The target is small ribosomal subunit protein bS6 from Spirochaetota.

Target sequence: MRTYEFVSIFNTKEDNYAVGLKAVKELLQKHGVEISSEEDMSDRQLAYPVKKEERGHYHLFVIKAAPESLVKIDEDLKLTPSVLKYLFVKQEK

Starting nanobody, numbered sequentially along the chain: QLQLVESGGGLVQAGGSMRLSCAASRNIDDEDVGWHRQAPGKQRELVAKIYDGKTTYADSVKGRFTISRDNTKNTVYLQMNSLKVEDTAVYYCAAFIFDKIKRYWGQGTQVTVSS

Backbone model:
């Protein structure tokens, strides 16, 4: 188990942030990921469009996960419609 | 690389006031900047943050703490009034740099509130 900062960027239209956030939390739980904390980082203009969207709603998680679980989570995130982009950063002590 | 340096911590009696400062090594005006704290044996928690002129506070500090920013000095402040013993913690400055999708942390400053 290692600690990561996990940022997910959601489509800002309609209820995509709320629906997407719920879906992301469910897929993290499905893969045995422990969420230590989370933070709404608000929406922002993107430096360049992502999936034709010019804004994204950022959400930051601190998670504990096995490194092999991240591969499976990555596949599920690619199939999650409300998620524009995401990044895992291994947390340094 | 972004460096954040906290200052202003120390010992204060309950009911007192203290101001923390966070100096950034470069412009952070468009970023999400805030203060977190960590008491011994507890998880680090958000205290206050500011982004795009909007402020967010933890419920435990609302009405007592104020976050502000001086754009000319790349500095963010936390004014802490009516301090309580339970406010004792290491206080960390944090900045989330959107274009890098990464949060940067300062080294922390100790705040100790004595009864």
């Amino acid at each position: 188990m290692r600690t990561y900062e996990f940022v997910s960027i959601f489509n800002t239209k309609e209820d995509n942030y709320a629906v997407g956030l719920k879906a992301v939390k469910e897929l993290l739980q499905k893969h045995g990921v422990e969420i230590s904390s989370e933070e709404d980082m608000s929406d922002r203009q993107l430096a360049y469009p992502v999936k034709k969207e010019e804004r994204g709603h950022y959400h930051l998680f601190v998670i504990k996960a096995a490194p092999e679980s991240l591969v499976k989570i990555d596949e599920d995130l690619k199939l999650t419609p409300s998620v524009l982009k995401y990044l895992f950063v291994k947390q340094e002590k | 690389q972004l460096q954040l340096v906290e200052s202003g911590g120390g010992l204060v009696q309950a009911g007192g006031s203290m101001r923390l400062s966070c100096a950034a090594s470069r412009n952070i005006d468009d970023e999400d900047v805030g203060w977190h704290r960590q008491a011994p044996g507890k998880q680090r928690e958000l205290v206050a943050k500011i982004y795009d002129g909007k402020t967010t506070y933890a419920d435990s500090v609302k009405g007592r703490f104020t976050i502000s920013r001086d754009n000319t000095k790349n500095t963010v402040y936390l004014q802490m009034n009516s301090l309580k013993v339970e406010d004792t913690a290491v206080y960390y400055c944090a900045a989330f740099i959107f274009d890098k999708i990464k949060r940067y942390w300062g080294q922390g400053t100790q705040v100790t509130v004595s009864s």

All structures and binding outcomes here are computed predictions, untested by experiment.

## Step 1: F96W

Q: Is the F96W variant predicted to bind better than the starting design, our baseline?

A: No, it is expected to underperform. F96, in the binder's CDR3 loop, rests against V7, M41, Y58 and L60 on the target's strands. The larger tryptophan loses Y58, and its neighbours suffer too: binder I101 leaves target K85, and binder R103 loses target L60 and its salt bridge to target E5. Although binder K49 gains packing against target E39, the extra bulk seems to unsettle the loop. F96 stays.

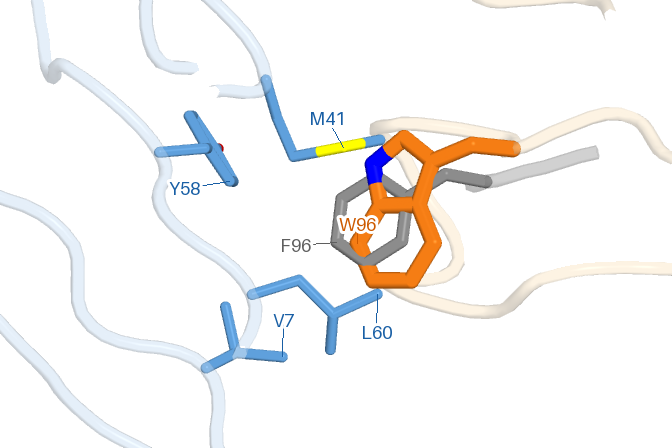
F96W beside target V7, M41, Y58 and L60, with the old side chain gray, the new one orange and target residues blue. In every panel, a dashed line is a polar contact in that particular model; the text goes by what most predictions agree on, which may be fewer bonds.

## Step 2: I101M

Q: Does I101M improve or worsen predicted binding?

A: It improves it, by prediction. In CDR3, isoleucine lies against target V7, I9, K85 and L87. Methionine keeps these and also reaches target Y86, although binder F96 slips off target L60. A longer, unbranched chain probably follows this largely nonpolar surface more closely. I101M enters the baseline.

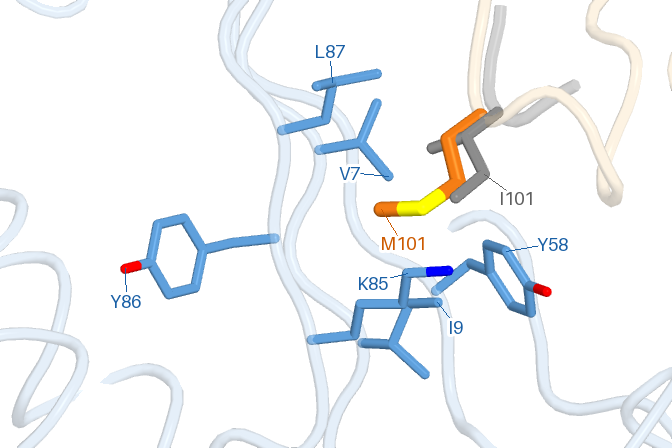
I101M among target V7, I9, K85, Y86 and L87.

## Step 3: D30L

Q: Is D30L a neutral substitution as far as binding goes?

A: Yes, it is predicted to be neutral. This CDR1 position makes a backbone hydrogen bond to target R44 with either aspartate or leucine. That bond needs no particular side chain, which may be why removing the charge matters so little. The baseline keeps D30.

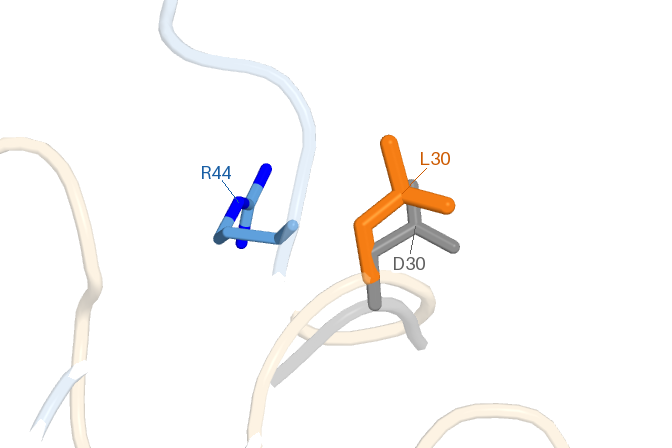
D30L next to target R44.

## Step 4: F96L

Q: Would F96L hurt the binder's grip on the target?

A: Yes, the modelled grip weakens greatly. The baseline's phenylalanine touches target V7, M41 and Y58, whereas the leucine variant cannot be placed reliably on the target. Leucine is still hydrophobic, so the size and flat face of the ring probably matter as well. F96 is kept.

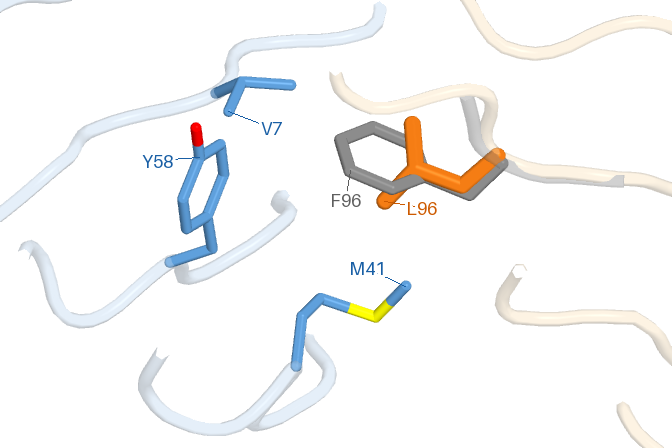
F96L laid onto the earlier design's pose, with target V7, M41 and Y58.

## Step 5: M101F

Q: What would you predict M101F does to target engagement?

A: Engagement is predicted to weaken. Phenylalanine keeps target I9 and K85 and picks up Y58, but gives up V7, Y86 and L87. Binder F98 also gains a backbone hydrogen bond to target Y58. The rigid ring seems unable to settle where methionine does, and the new contacts apparently do not compensate. M101 stays.

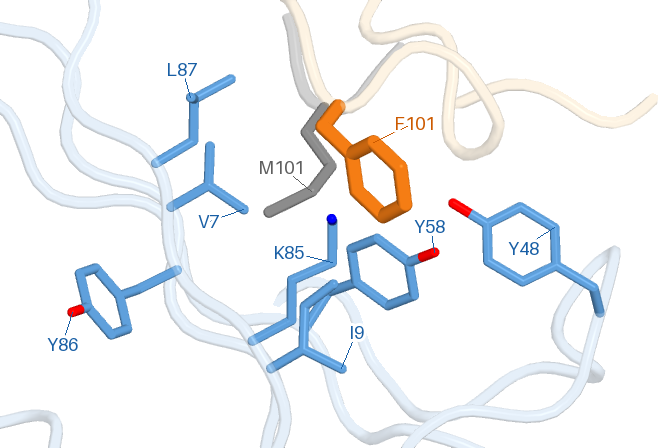
M101F with target V7, I9, Y58, K85, Y86 and L87.

## Step 6: D30Y

Q: Does the D30Y variant outperform the baseline in binding the target?

A: No, its predicted performance is on par. Tyrosine preserves the backbone hydrogen bond to target R44 and adds no other contact. Acidic, aliphatic and aromatic residues fare alike here, suggesting that this CDR1 side chain contributes little. D30 remains.

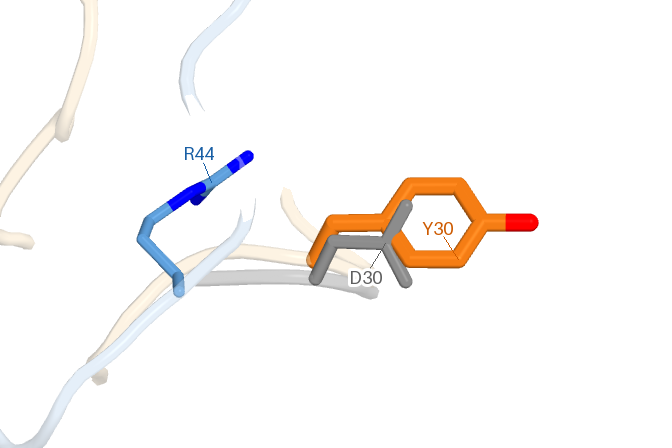
D30Y beside target R44.

## Step 7: M101E

Q: Can you tell whether M101E improves or worsens binding?

A: It worsens predicted binding. Glutamate forms a salt bridge with target K85 and still lies against I9, K85 and L87, but loses target V7 and Y86. Bringing a charge onto a mostly nonpolar patch probably costs more than the ion pair returns. The baseline keeps methionine.

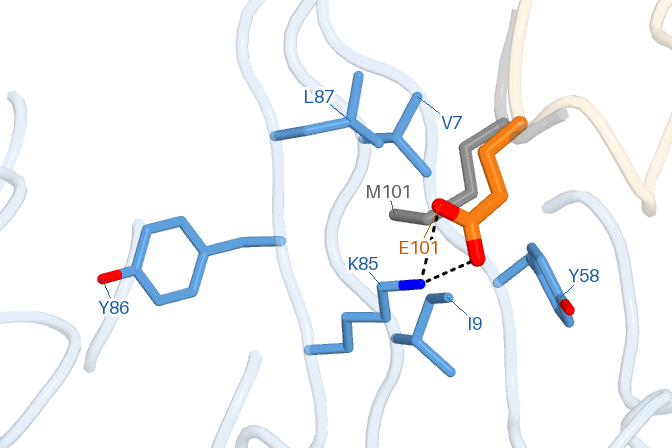
M101E near target V7, I9, K85, Y86 and L87.

## Step 8: F96K

Q: Is F96K neutral for binding?

A: No, it is predicted to be severely detrimental. No dependable binding arrangement emerges, so there are no new contacts to inspect. Lysine would put a charge where the ring meets target V7, M41 and Y58, a setting likely to offer little in exchange for the water it must shed. F96 stays.

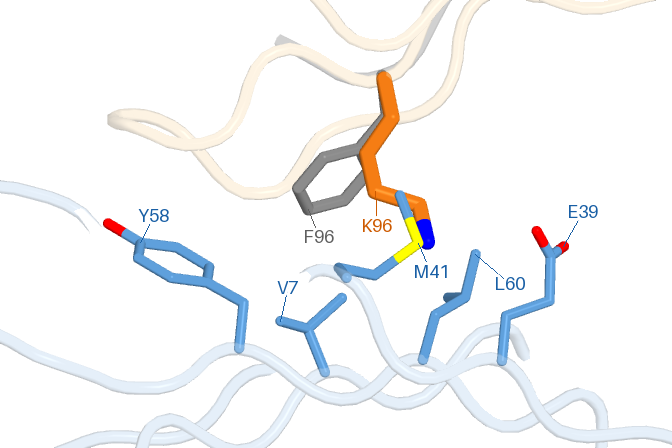
F96K overlaid on the earlier design's pose, with target V7, E39, M41, Y58 and L60.

## Step 9: M101V

Q: Would M101V loosen the binder's hold on the target?

A: Yes, binding is expected to be much weaker. Valine retains target V7, I9 and L87 but no longer touches K85 or Y86. It is nonpolar like methionine, yet appears too short to span the patch. M101 is retained.

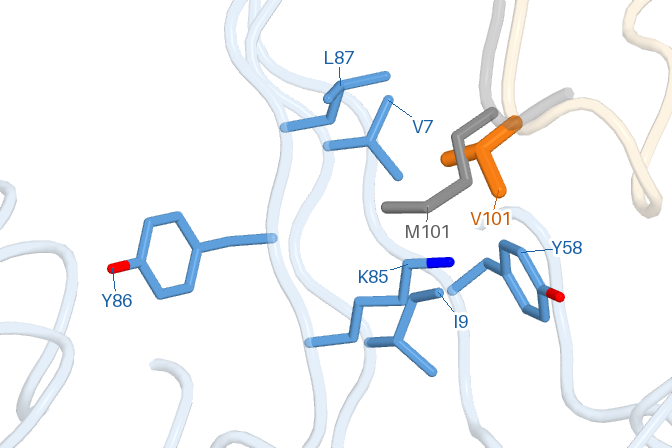
M101V with target V7, I9, K85, Y86 and L87.

## Step 10: R103E

Q: What consequence do you expect R103E to have for target engagement?

A: Far weaker engagement is predicted. R103, in CDR3, forms salt bridges with target E5 and E39 and leans against target E5 and L60. With glutamate, the model finds no convincing complex. The likely cause is that reversing the charge turns attraction to those acids into repulsion. R103 stays.

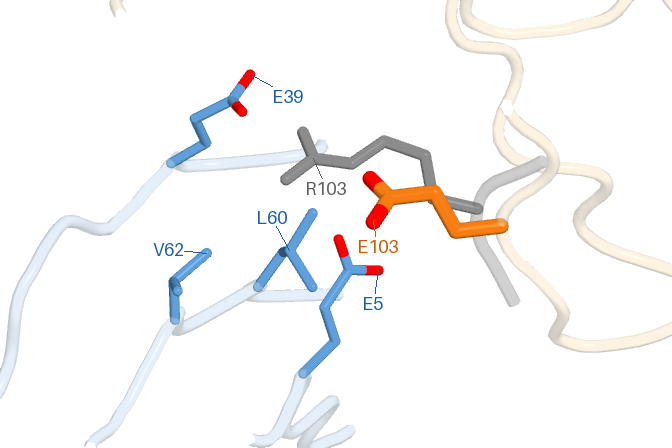
R103E placed on the earlier design's pose, near target E5, E39, L60 and V62.

## Step 11: F96W alongside M101

Q: With methionine now at binder position 101, does F96W outperform the baseline?

A: No, its computed binding falls far short. Tryptophan touches target V7, M41 and Y58, just as phenylalanine does, but binder M101 loses target I9, K85 and Y86. As in step 1, the bigger ring seems to displace its neighbours, so a substitution can keep its own contacts and still be costly. F96 remains.

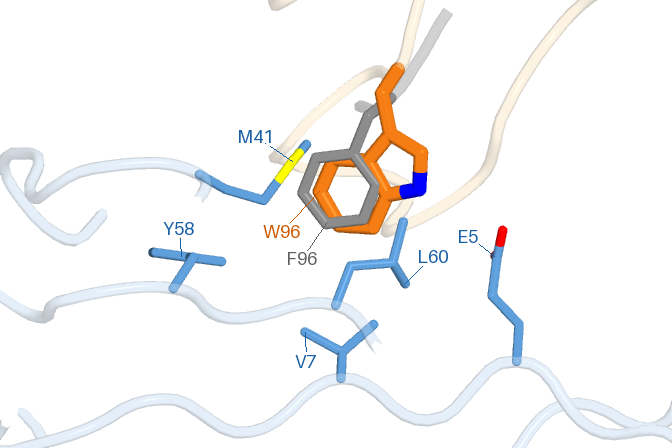
F96W among target E5, V7, M41, Y58 and L60.

## Step 12: F96P

Q: Can you tell me whether F96P improves or worsens binding to the target?

A: It greatly worsens predicted binding, and the variant's position on the target becomes uncertain. Proline removes the ring that covers target V7, M41 and Y58. It also restricts the backbone and lacks an amide hydrogen, so it may distort CDR3. The baseline is unchanged.

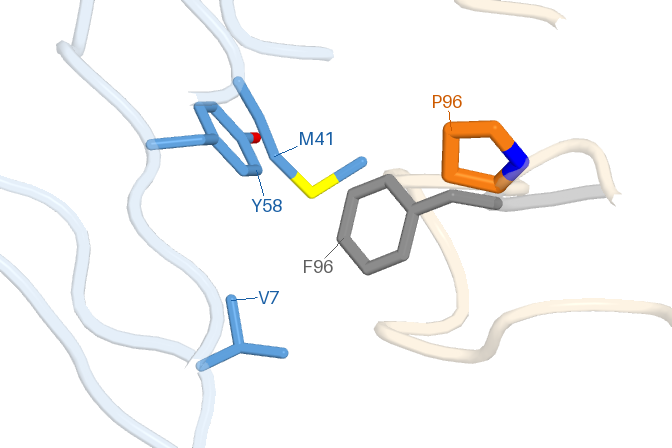
F96P with target V7, M41 and Y58.

## Step 13: M101W

Q: As far as binding goes, is M101W neutral?

A: No, it is modelled as detrimental. Tryptophan holds target I9, K85 and L87, but exchanges V7 and Y86 for Y58. Elsewhere, binder F96 regains target L60, binder F98 gains target M41 and a backbone hydrogen bond to target Y58, and binder Y51 leaves target S42. As with phenylalanine, a bulky ring seems to rearrange the interface without fitting it better. M101 stays.

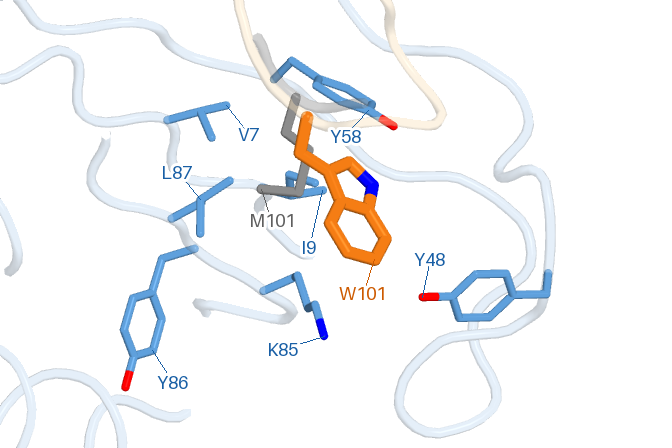
M101W beside target V7, I9, Y58, K85, Y86 and L87.

## Step 14: R103L

Q: Would the R103L variant hurt the binder's grip?

A: Yes, it is expected to weaken binding. Leucine still touches target E5, but the salt bridges to target E5 and E39 disappear, along with the contact to L60. The penalty is milder than for glutamate, consistent with an acidic site that prefers a positive partner and tolerates a negative one least. R103 is kept.

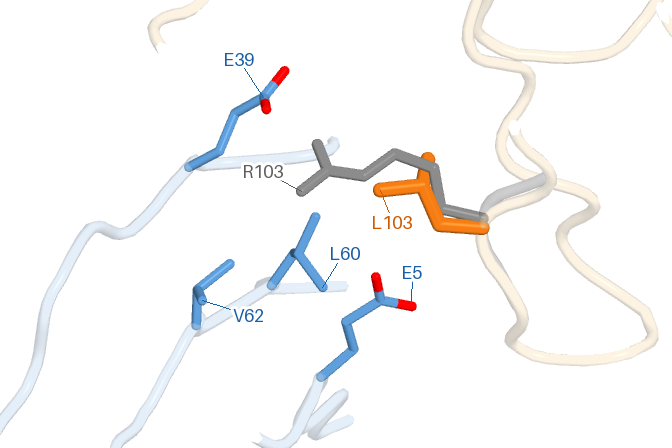
R103L near target E5, E39, L60 and V62.

## Step 15: F98Y

Q: How would you expect F98Y to affect target engagement?

A: Stronger engagement is predicted. F98, in CDR3, sits against target R44 and Y58. Tyrosine preserves both contacts, touches target M41 and forms a hydrogen bond to its backbone. The added hydroxyl probably supplies a polar anchor while the ring keeps its place. F98Y joins I101M in the baseline.

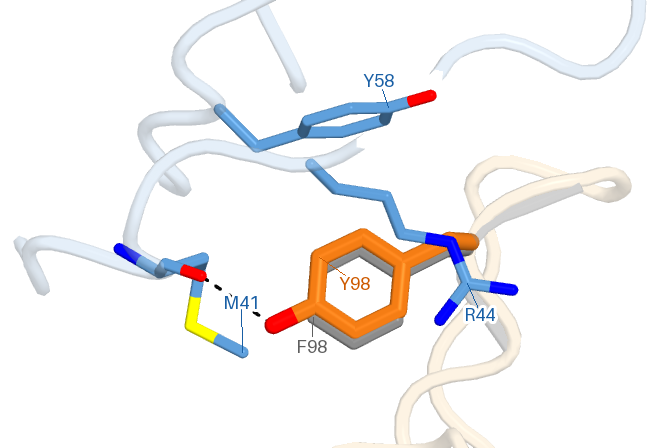
F98Y with target M41, R44 and Y58.

## Step 16: D32L

Q: Is it fair to say that the D32L variant outperforms the baseline?

A: Yes, it is predicted to bind better. In CDR1, D32 touches target M41 but holds its negative charge close to target E39. Leucine keeps the M41 contact without that charge. Relief of repulsion is a plausible reason, and a nonpolar side chain may also suit the methionine better. D32L is carried forward.

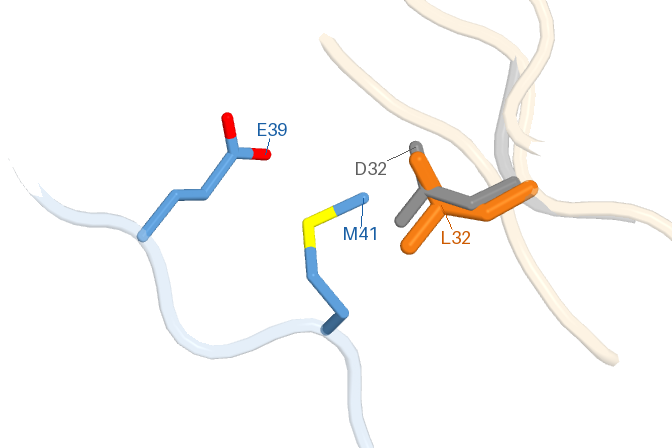
D32L beside target E39 and M41.

## Step 17: F96V

Q: Can you say whether F96V improves or worsens binding?

A: It sharply worsens predicted binding. In this baseline, F96 contacts target V7, M41, Y58 and L60, while the valine variant yields no trustworthy placement. The small, branched side chain probably leaves that surface uncovered, even with the gains made elsewhere. F96 stays.

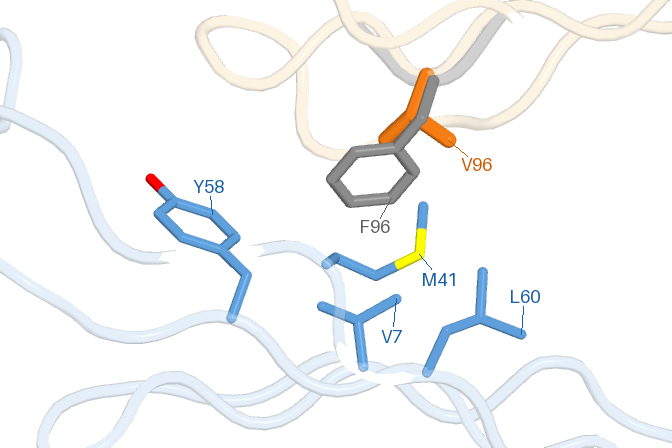
F96V superimposed on the earlier design's pose, with target V7, M41, Y58 and L60.

## What the target wants

The best design combines D32L, F98Y and I101M. It is predicted to bind far better than the start, with a confidently modelled interface.

Its sequence: QLQLVESGGGLVQAGGSMRLSCAASRNIDDELVGWHRQAPGKQRELVAKIYDGKTTYADSVKGRFTISRDNTKNTVYLQMNSLKVEDTAVYYCAAFIYDKMKRYWGQGTQVTVSS

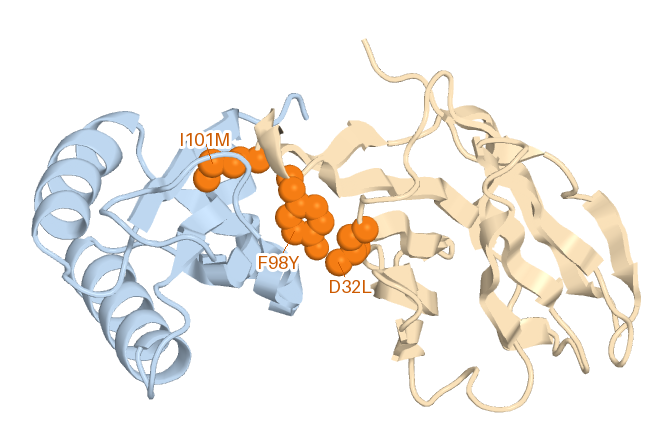
The whole final complex, with the target pale blue, the binder pale orange and the side chains of D32L, F98Y and I101M as orange spheres.

The predictions favor a CDR3 closely fitted to the nonpolar face of the target's strands. Binder position 96 wants phenylalanine against target V7, M41, Y58 and L60, since every replacement tried, larger, smaller or charged, does worse. At binder position 101, flexible methionine best spans target V7, I9, K85, Y86 and L87, while short, aromatic and acidic alternatives fall behind.

Around that core, the predictions favor matched polar groups. Binder Y98 adds a hydrogen bond to the backbone of target M41, and binder R103 pairs with target E5 and E39. The best design also retains salt bridges from binder E31 to target R44 and from binder K49 to target E39, plus binder Y51 against target S42, though no substitution tests their importance. Binder position 30 accepts each side chain tried.

Near the target's acids, the modelled preference is to avoid negative charge: keep arginine at binder position 103, and use an uncharged, nonpolar residue such as leucine at binder position 32.